The target was a DUF2513 domain-containing protein from Bacillaceae.

Target sequence: MRRKTMKRDMELIRELLFLIEAQDSIHSQLKIPEEMDRNYVVYQLNLMEQAGLTENNIRYASDQPFYIHSQLTWPGHDFLDSIRNESIWQKSKDSLKSKGLELGQVSFGILTDLVKMKVKESLGMIE

Starting nanobody (VHH), numbered sequentially along the chain: QVQLQESGGGLVQAGGSLRLSCTTSGFTSSTGVISWFRQAPGEEREFVGAIGWDGSFTDYADSVKGRFTISRDNAKNTFYLQMNSLKTEDTAVYYCAKVDSPYGYRYASLMDYWGQGTQVTVSS

This is the structural model for those sequences.
């Protein structure tokens, strides 16, 4: 199976946010699923850090990341909390698909606004 | 002792339907996710779909969305995979699995528990 190109992958970023939150200790390395390419994951972690969602410590041996530590920042927790509910997340993706769009075709800010709108709709705060 | 047991596999003609069951026993947690995976010969295990342990959500792989439905029986600790409009490419061993966290349910390597698998064969 062909590896994905190095792009921002919001589905994977969401999964990584959960995996980082689920660590037993702030000193634990990130447990990366065997199905995931470690270099692809590191690419996403670097983007997440640039966006202020995580603080990372990544070390390399023989051009491969052998040590991966990541910790959610305060904004990282806020973002995760906004996308945590699986039903709201699925509805947000469905809204994009109804307009012919995928997650990778909208900016982070637009995605965030869409998710906030779906939360408000689910709470009866808007029509 | 924690166990997952699939049943309901068999031979079916293309266009047909089949319902698989995943009977759970020994679980004390009310959290986590039940996922269905499938594996064709020579392939890696592929995510099919998932249901929250409490039934709060479902999620499906694009390849089966609209044809497969996952449900649970509240009284019997049993989860079902209803497979409709079956195609020859759906032929595989189907597994139910559980992850104790609410996340990572699409990844076989993160599953905490596995069933033994049941064969589904779709003939043309």
């Amino acid at each position: 199976m062909r590896r994905k190109t190095m792009k921002r992958d919001m589905e994977l970023i969401r999964e990584l946010l959960f995996l980082i939150e689920a660590q037993d200790s702030i000193h634990s390395q990130l447990k990366i699923p065997e199905e995931m390419d470690r270099n692809y994951v590191v690419y996403q972690l670097n983007l997440m850090e640039q966006a202020g969602l995580t603080e990372n410590n990544i070390r390399y041996a023989s051009d491969q990341p052998f040590y991966i530590h990541s910790q959610l920042t305060w904004p990282g927790h806020d973002f995760l909390d906004s996308i945590r509910n699986e039903s709201i997340w699925q509805k947000s993706k469905d809204s994009l698909k109804s307009k012919g769009l995928e997650l990778g075709q909208v900016s982070f800010g637009i995605l965030t606004d869409l998710v906030k709108m779906k939360v408000k709709e689910s709470l009866g705060m808007i029509e | 002792q924690v166990q997952l047991q699939e049943s309901g596999g068999g031979l079916v003609q293309a266009g047909g339907s089949l319902r698989l069951s995943c009977t759970t026993s020994g679980f004390t947690s009310s959290t986590g996710v039940i996922s269905w995976f499938r594996q064709a010969p020579g392939e890696e295990r592929e995510f099919v779909g998932a249901i929250g342990w409490d039934g709060s959500f479902t999620d499906y792989a694009d390849s089966v969305k609209g044809r497969f439905t996952i449900s649970r029986d509240n009284a019997k600790n049993t989860f079902y995979l209803q497979m409709n409009s079956l195609k020859t490419e759906d032929t595989a061993v189907y597994y139910c699995a559980k992850v104790d966290s609410p996340y990572g349910y699409r990844y076989a390597s993160l599953m905490d528990y596995w069933g033994q698998g049941t064969q589904v064969t779709v003939s043309s």

All structures and changes in binding described here were predicted, not measured.

The first candidate carried G104L and L110E, both in CDR3, and its predicted binding was stronger than that of the starting design. The binder's G104 had made a backbone hydrogen bond to target E15. Leucine instead rested against L19 on the same target helix, a pairing that could bury nonpolar surface. At binder position 110, glutamate lay against target P33 as leucine had. Elsewhere, binder Y105 and Y107 gained hydrogen bonds to target Q90 and E15, respectively, while binder K65 came near the like charge of target K97. This comparison could not divide the credit between the mutations. Both were kept, and the candidate became the parent, the design on which further mutations were made.

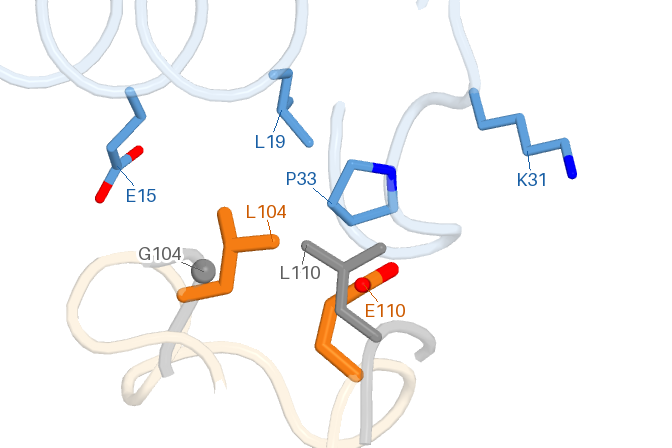
G104L and L110E beside target E15, L19, K31 and P33, with old side chains in gray, new ones in orange and target residues in blue. Dashes in these pictures mark polar contacts in a single prediction; a bond that most other predictions lack is treated as absent in the text.

With F57A in CDR2 and Y103W in CDR3, the modelled interface deteriorated sharply. In the parent, F57 had lain against target E86, and Y103 against target F18. The candidate could not be placed reliably on the target, so there were no new contacts to interpret. Removing one aromatic ring may have left a gap, and enlarging the other may have crowded the target helix, but the two effects could not be separated. Neither mutation was kept.

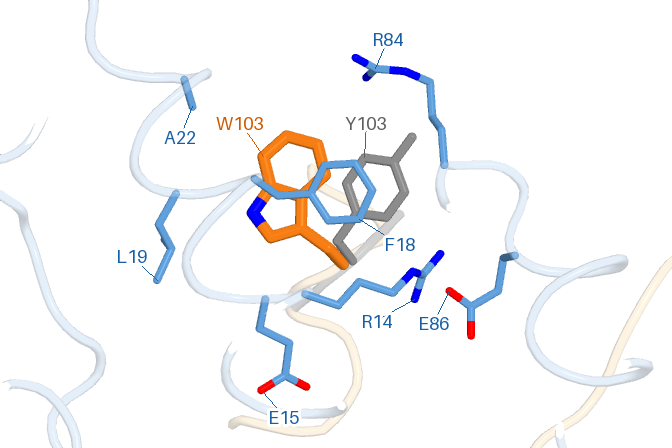
Y103W, with the candidate laid onto the parent's pose, near target E15, F18, L19 and R84.

The CDR3 pair A108K and E110Y gave lower predicted affinity. The new lysine kept the backbone hydrogen bond that alanine had made to target E35, leaned on that residue and formed a salt bridge with target E34. Tyrosine at binder position 110 left target P33 for L19 and hydrogen-bonded to the backbone of target K31. The bond from binder Y105 to target Q90 disappeared. A lysine beside an acidic loop looked chemically reasonable, so the cost may have come from replacing the glutamate with a bulky ring, although the pair did not establish this. The parent was retained.

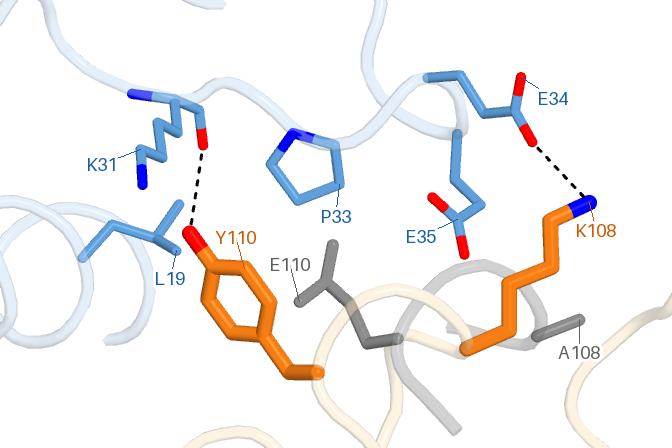
A108K and E110Y with target L19, K31, P33, E34 and E35.

The next candidate combined A108K with P102D, also in CDR3, and predicted affinity was higher. Aspartate at binder position 102 only grazed target E86, as proline had. Binder K108 preserved the backbone hydrogen bond to target E35, this time without a salt bridge. The new contact was elsewhere, between binder Y103 and target L19. Replacing a rigid proline may have let the loop settle closer to the helix, but the contacts at the mutated positions did not explain the gain. Both mutations passed into the parent.

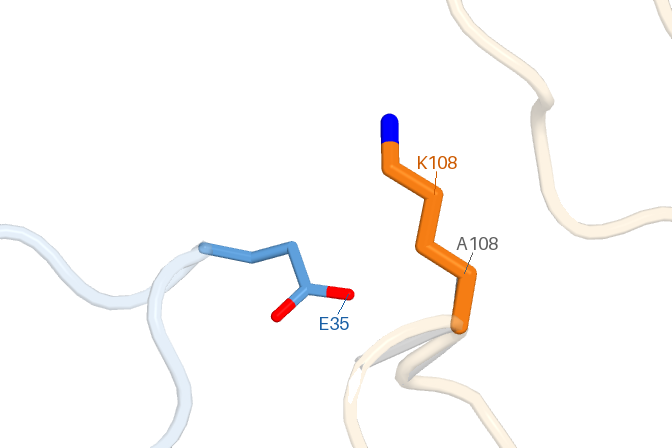
A108K next to target E35.

Predicted binding became much weaker when the CDR3 tyrosines were changed by Y103W and Y107E. The parent's Y103 had covered target F18 and L19. Its Y107 had hydrogen-bonded to target E15 while nestling among E15, P33, E35 and M36, bridging the helix and the adjacent loop. No dependable arrangement of the complex emerged for the candidate. Glutamate at 107 would have removed the ring and brought negative charge to an acidic patch, a plausible cause. However, Y103W had now appeared in both candidates that could not be placed, so it was also suspect. Both mutations were dropped.

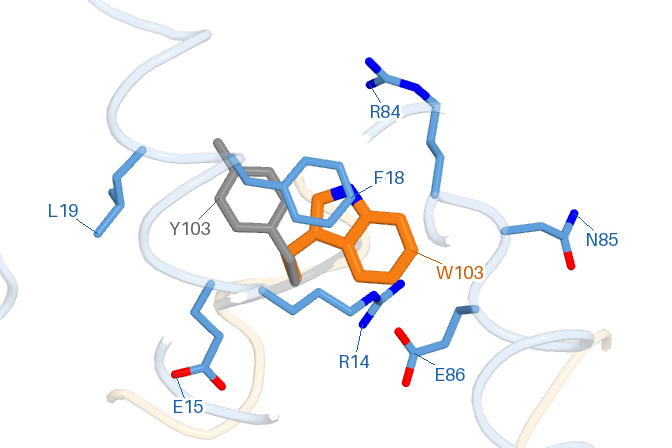
Y103W superimposed on the parent's pose, with target R14, E15, F18, L19 and E86 among the residues drawn.

Y107F and K108P, at adjacent CDR3 positions, lowered predicted affinity. Phenylalanine kept the ring's contacts with target E15, P33, E35 and M36, but had no hydroxyl to bond to E15. Proline touched target E35 but lost the backbone hydrogen bond to it, as expected of a residue with no amide hydrogen. Binder Y103 also lost touch with target L19. A new hydrogen bond from binder D59 to target Q90 and a salt bridge from binder D62 to target K97 evidently did not compensate. Either mutation could have caused the decline, and the parent stayed as it was.

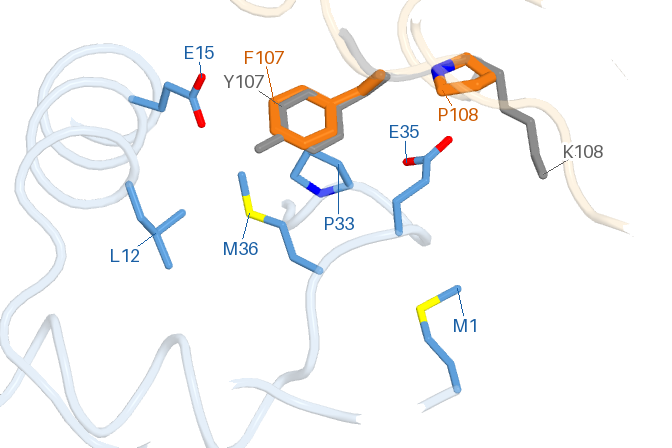
Y107F and K108P among target L12, E15, P33, E35 and M36.

After V99G and S101R, near the start of CDR3, the modelled interface improved. Neither original residue had been in steady contact with the target. The glycine remained out of contact, and the arginine only brushed target L19. Direct contacts therefore offered little explanation, and an effect on the shape or flexibility of the loop was only a possibility. The two mutations were carried forward together.

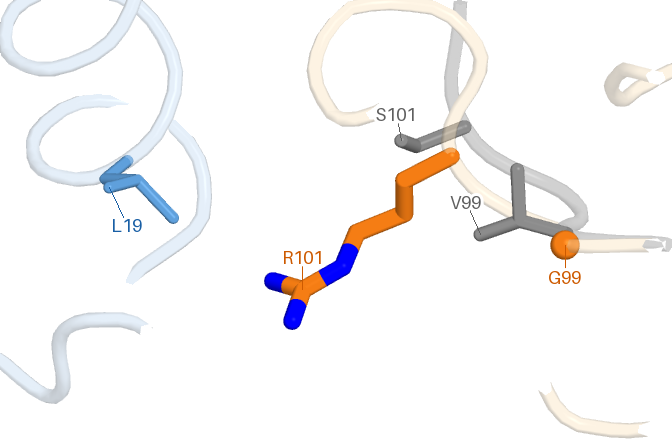
V99G and S101R, shown with target L19.

The single CDR3 mutation S109R made predicted binding far weaker. Serine had sat against target E34 and hydrogen-bonded to target E35 through both its backbone and its hydroxyl. Arginine exchanged these for a salt bridge with E34. Its neighbors in the binder were disturbed too, with K108 losing its backbone bond to target E35 and E110 its contact with target P33. Farther away, binder L104 reached target E15, binder Y105 bonded to target E86, and binder D59 came near the like charge of E86. The small serine probably allowed a close fit against the target loop that a complementary charge could not replace. It stayed in the parent.

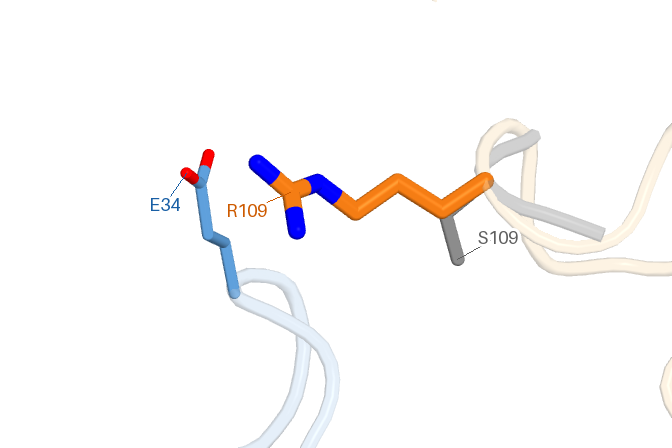
S109R beside target E34, with the parent laid onto the candidate's pose.

For Y103A with Y107R, both in CDR3, predicted affinity was much lower. Alanine removed the ring that had covered target F18 and L19, and arginine replaced the ring that had fitted among target E15, P33, E35 and M36. The candidate's position on the target was too uncertain to assign contacts. Although arginine matched the nearby glutamates in charge, this apparently could not make up for losing the tyrosines. The share of each mutation was unknown, and neither was adopted.

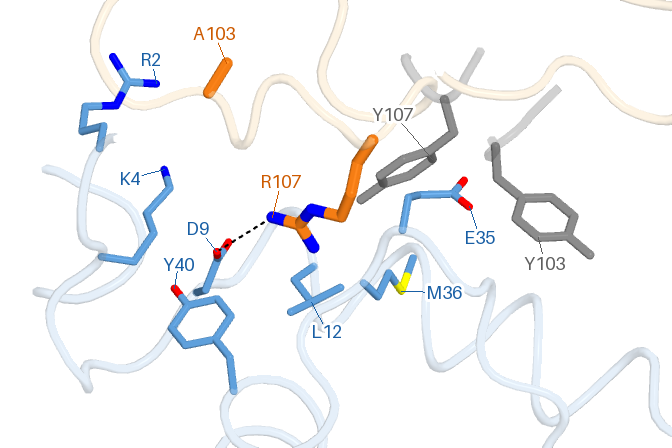
Y103A and Y107R, with target K4, D9, L12, E35, M36 and Y40 among the residues drawn.

Another CDR3 candidate carried R101Y and Y103S, and its modelled interface deteriorated greatly. Neither new side chain held a steady contact with the target, whereas R101 had skimmed target L19 and Y103 had lain across F18 and L19. Binder L104 picked up contacts with target E15 and F18, but the salt bridge from binder R106 to target E15 was lost. Since position 101 had contributed so little contact, removing the ring at 103 from its hydrophobic patch seemed the likelier cause, though it was not tested alone. The parent was unchanged.

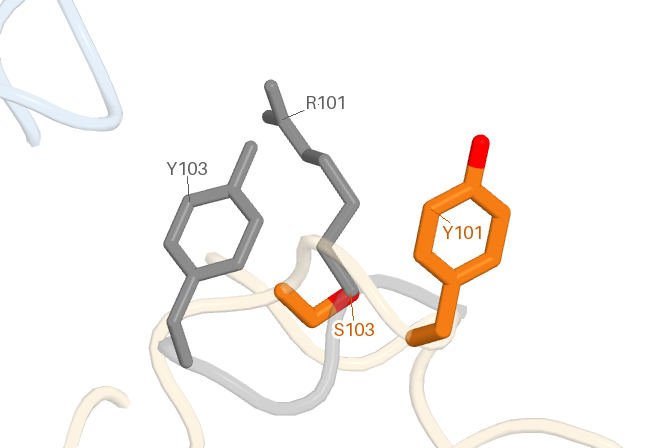
R101Y and Y103S, with the parent laid onto the candidate's pose and no target residue close enough to draw.

Y107L, made alone in CDR3, led to much weaker predicted binding. Leucine still touched target E15, E35 and M36, but it neither reached P33 nor hydrogen-bonded to E15. Binder E110 also came away from target P33, while binder L104 gained a contact with target E15. This candidate isolated position 107 and suggested that hydrophobic character was not enough there. The site seemed to need tyrosine's long, flat ring, probably along with its polar tip. Y107 was retained.

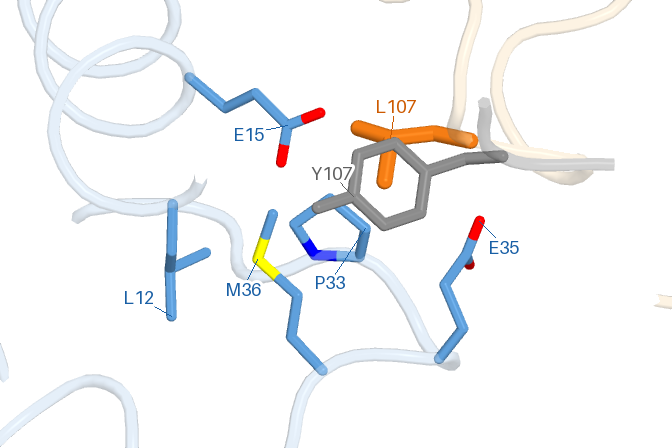
Y107L surrounded by target L12, E15, P33, E35 and M36.

In CDR2, D59T raised predicted affinity. Aspartate had rested against target Q90 and formed a salt bridge with target K93, but it had also been close to the negative charge of target E11. Threonine kept the Q90 contact and added a hydrogen bond to it, and binder Y105 gained hydrogen bonds to target E11 and K93. On this surface of mixed charge, a neutral polar residue may have gained more by removing repulsion and bonding to Q90 than it lost with the salt bridge. T59 became part of the parent.

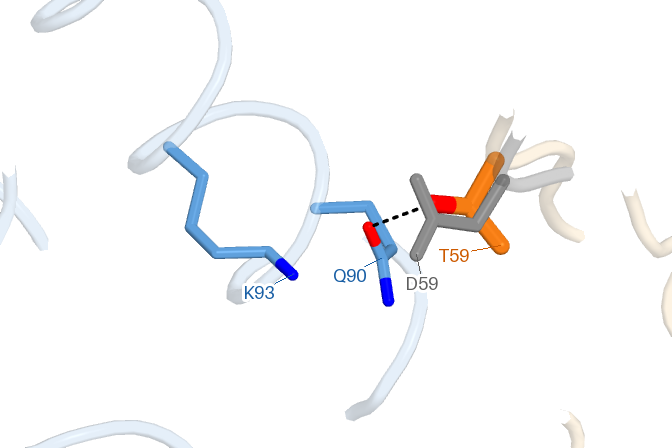
D59T with target Q90 and K93.

The modelled interface deteriorated severely with D102I and Y107T in CDR3. In the parent, D102 had come to lie against target E86 despite their like charges, and isoleucine made only glancing contact there. Threonine at binder position 107 touched target P33 but gave up tyrosine's contacts with E15, E35 and M36. The binder shifted on the target, its Y103 leaving target L19 and its Y105 losing the bonds to target E11 and K93. Given the result for Y107L, the shortened side chain at 107 was probably a major cause, though D102I may have contributed. The candidate was set aside.

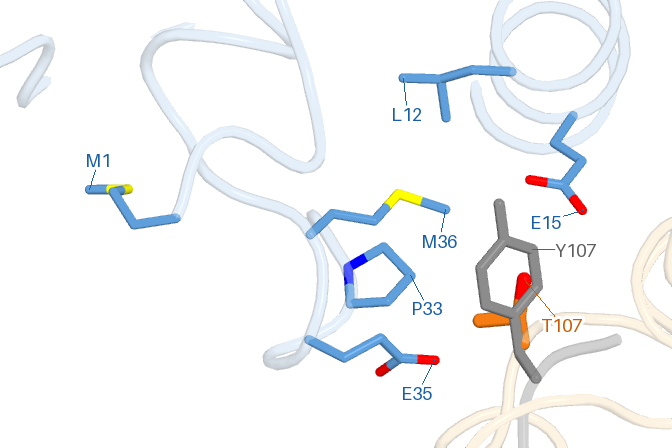
Y107T near target L12, E15, P33, E35 and M36.

R101A, in CDR3, left predicted binding about the same. Arginine had made marginal contact with target L19, and alanine made no lasting contact. The arginine side chain thus appeared dispensable, which cast doubt on it as the source of the earlier gain from V99G and S101R. Binder Y105 lost its hydrogen bonds to target E11 and K93 at no evident cost, suggesting that they were not the main benefit of D59T either. The parent kept R101.

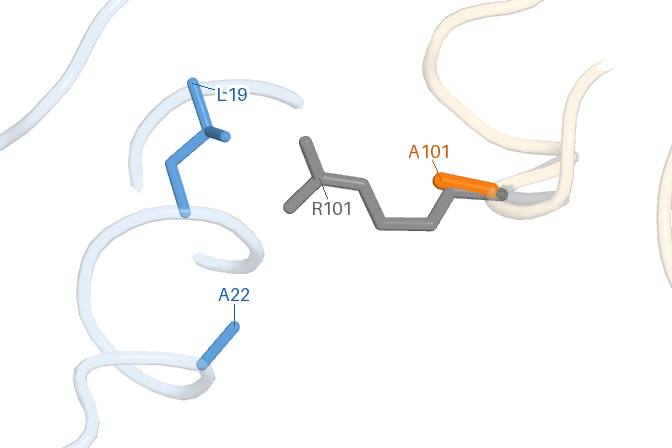
R101A alongside target L19 and A22.

E110L restored the starting residue at this CDR3 position, and predicted affinity was far lower. Leucine lay against target P33 just as glutamate had, so the local contacts did not explain the result. The losses were in CDR2, where binder S56 gave up a backbone hydrogen bond to target S87 and binder F57 came away from target S87 and Q90. Meanwhile, binder L104 met target E15, and binder Y105 touched and hydrogen-bonded to target E86. Glutamate may have helped to set how the whole binder sat on the target, a reading consistent with the earlier candidates containing L110E and E110Y. The parent kept E110.

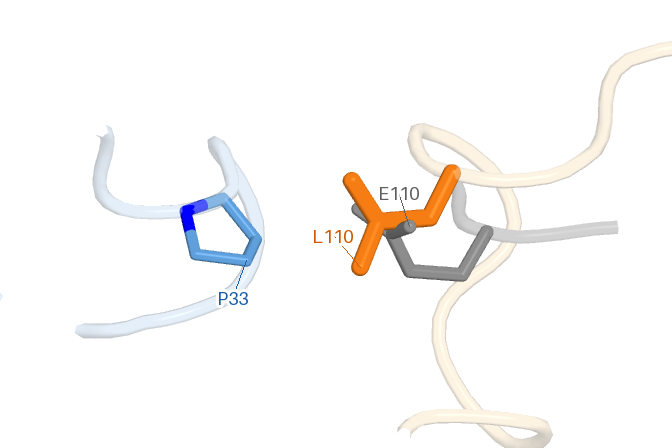
E110L next to target P33.

The best design overall was the one produced by D59T, which also carried V99G, S101R, P102D, G104L, A108K and L110E. Its interface was modelled with confidence, and its predicted binding was much stronger than that of the starting design.

Final sequence: QVQLQESGGGLVQAGGSLRLSCTTSGFTSSTGVISWFRQAPGEEREFVGAIGWDGSFTTYADSVKGRFTISRDNAKNTFYLQMNSLKTEDTAVYYCAKGDRDYLYRYKSEMDYWGQGTQVTVSS

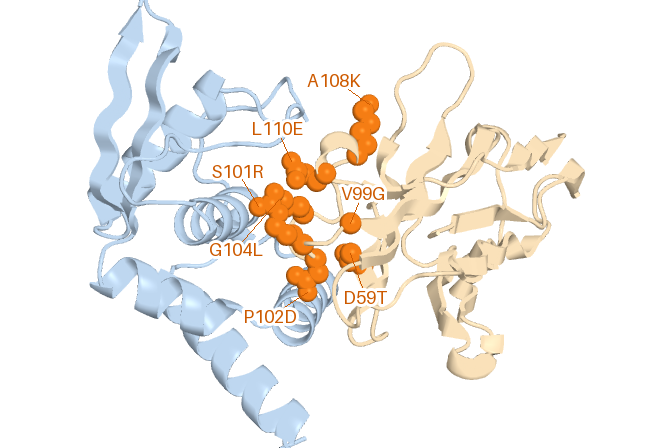
The whole final complex, with the target in pale blue, the binder in pale orange and the side chains that differ from the start as orange spheres.

Against this target, the predictions favored a CDR3 that spanned the helix bearing E15, F18 and L19 and the loop from P33 to M36. The clearest preferences, each supported by a single mutation, were for tyrosine at binder position 107 between helix and loop, a small hydrogen-bonding serine at 109 against target E35, and glutamate over leucine at 110. With less direct support, the predictions favored tyrosine at 103 and leucine at 104 over the target's F18 and L19 patch, and a residue at 108 whose backbone could bond to target E35. On the target helix from E86 to K97, a neutral, polar threonine at binder position 59 was preferred to aspartate, beside the aromatic contact made by binder F57. Salt bridges from binder D62, K65 and R106 to target K97, D94 and E15, respectively, were present in the final model but were never tested by mutation, and binder position 101 tolerated alanine.

The changes to avoid, according to the predictions, were replacing binder Y107 or E110 and putting a long side chain at 109, even to gain a salt bridge. Replacing Y103 and placing proline at 108 also looked unfavorable, although both were seen only alongside other mutations. The target's acidic loop appeared to reward close fit and hydrogen bonding more than added positive charge.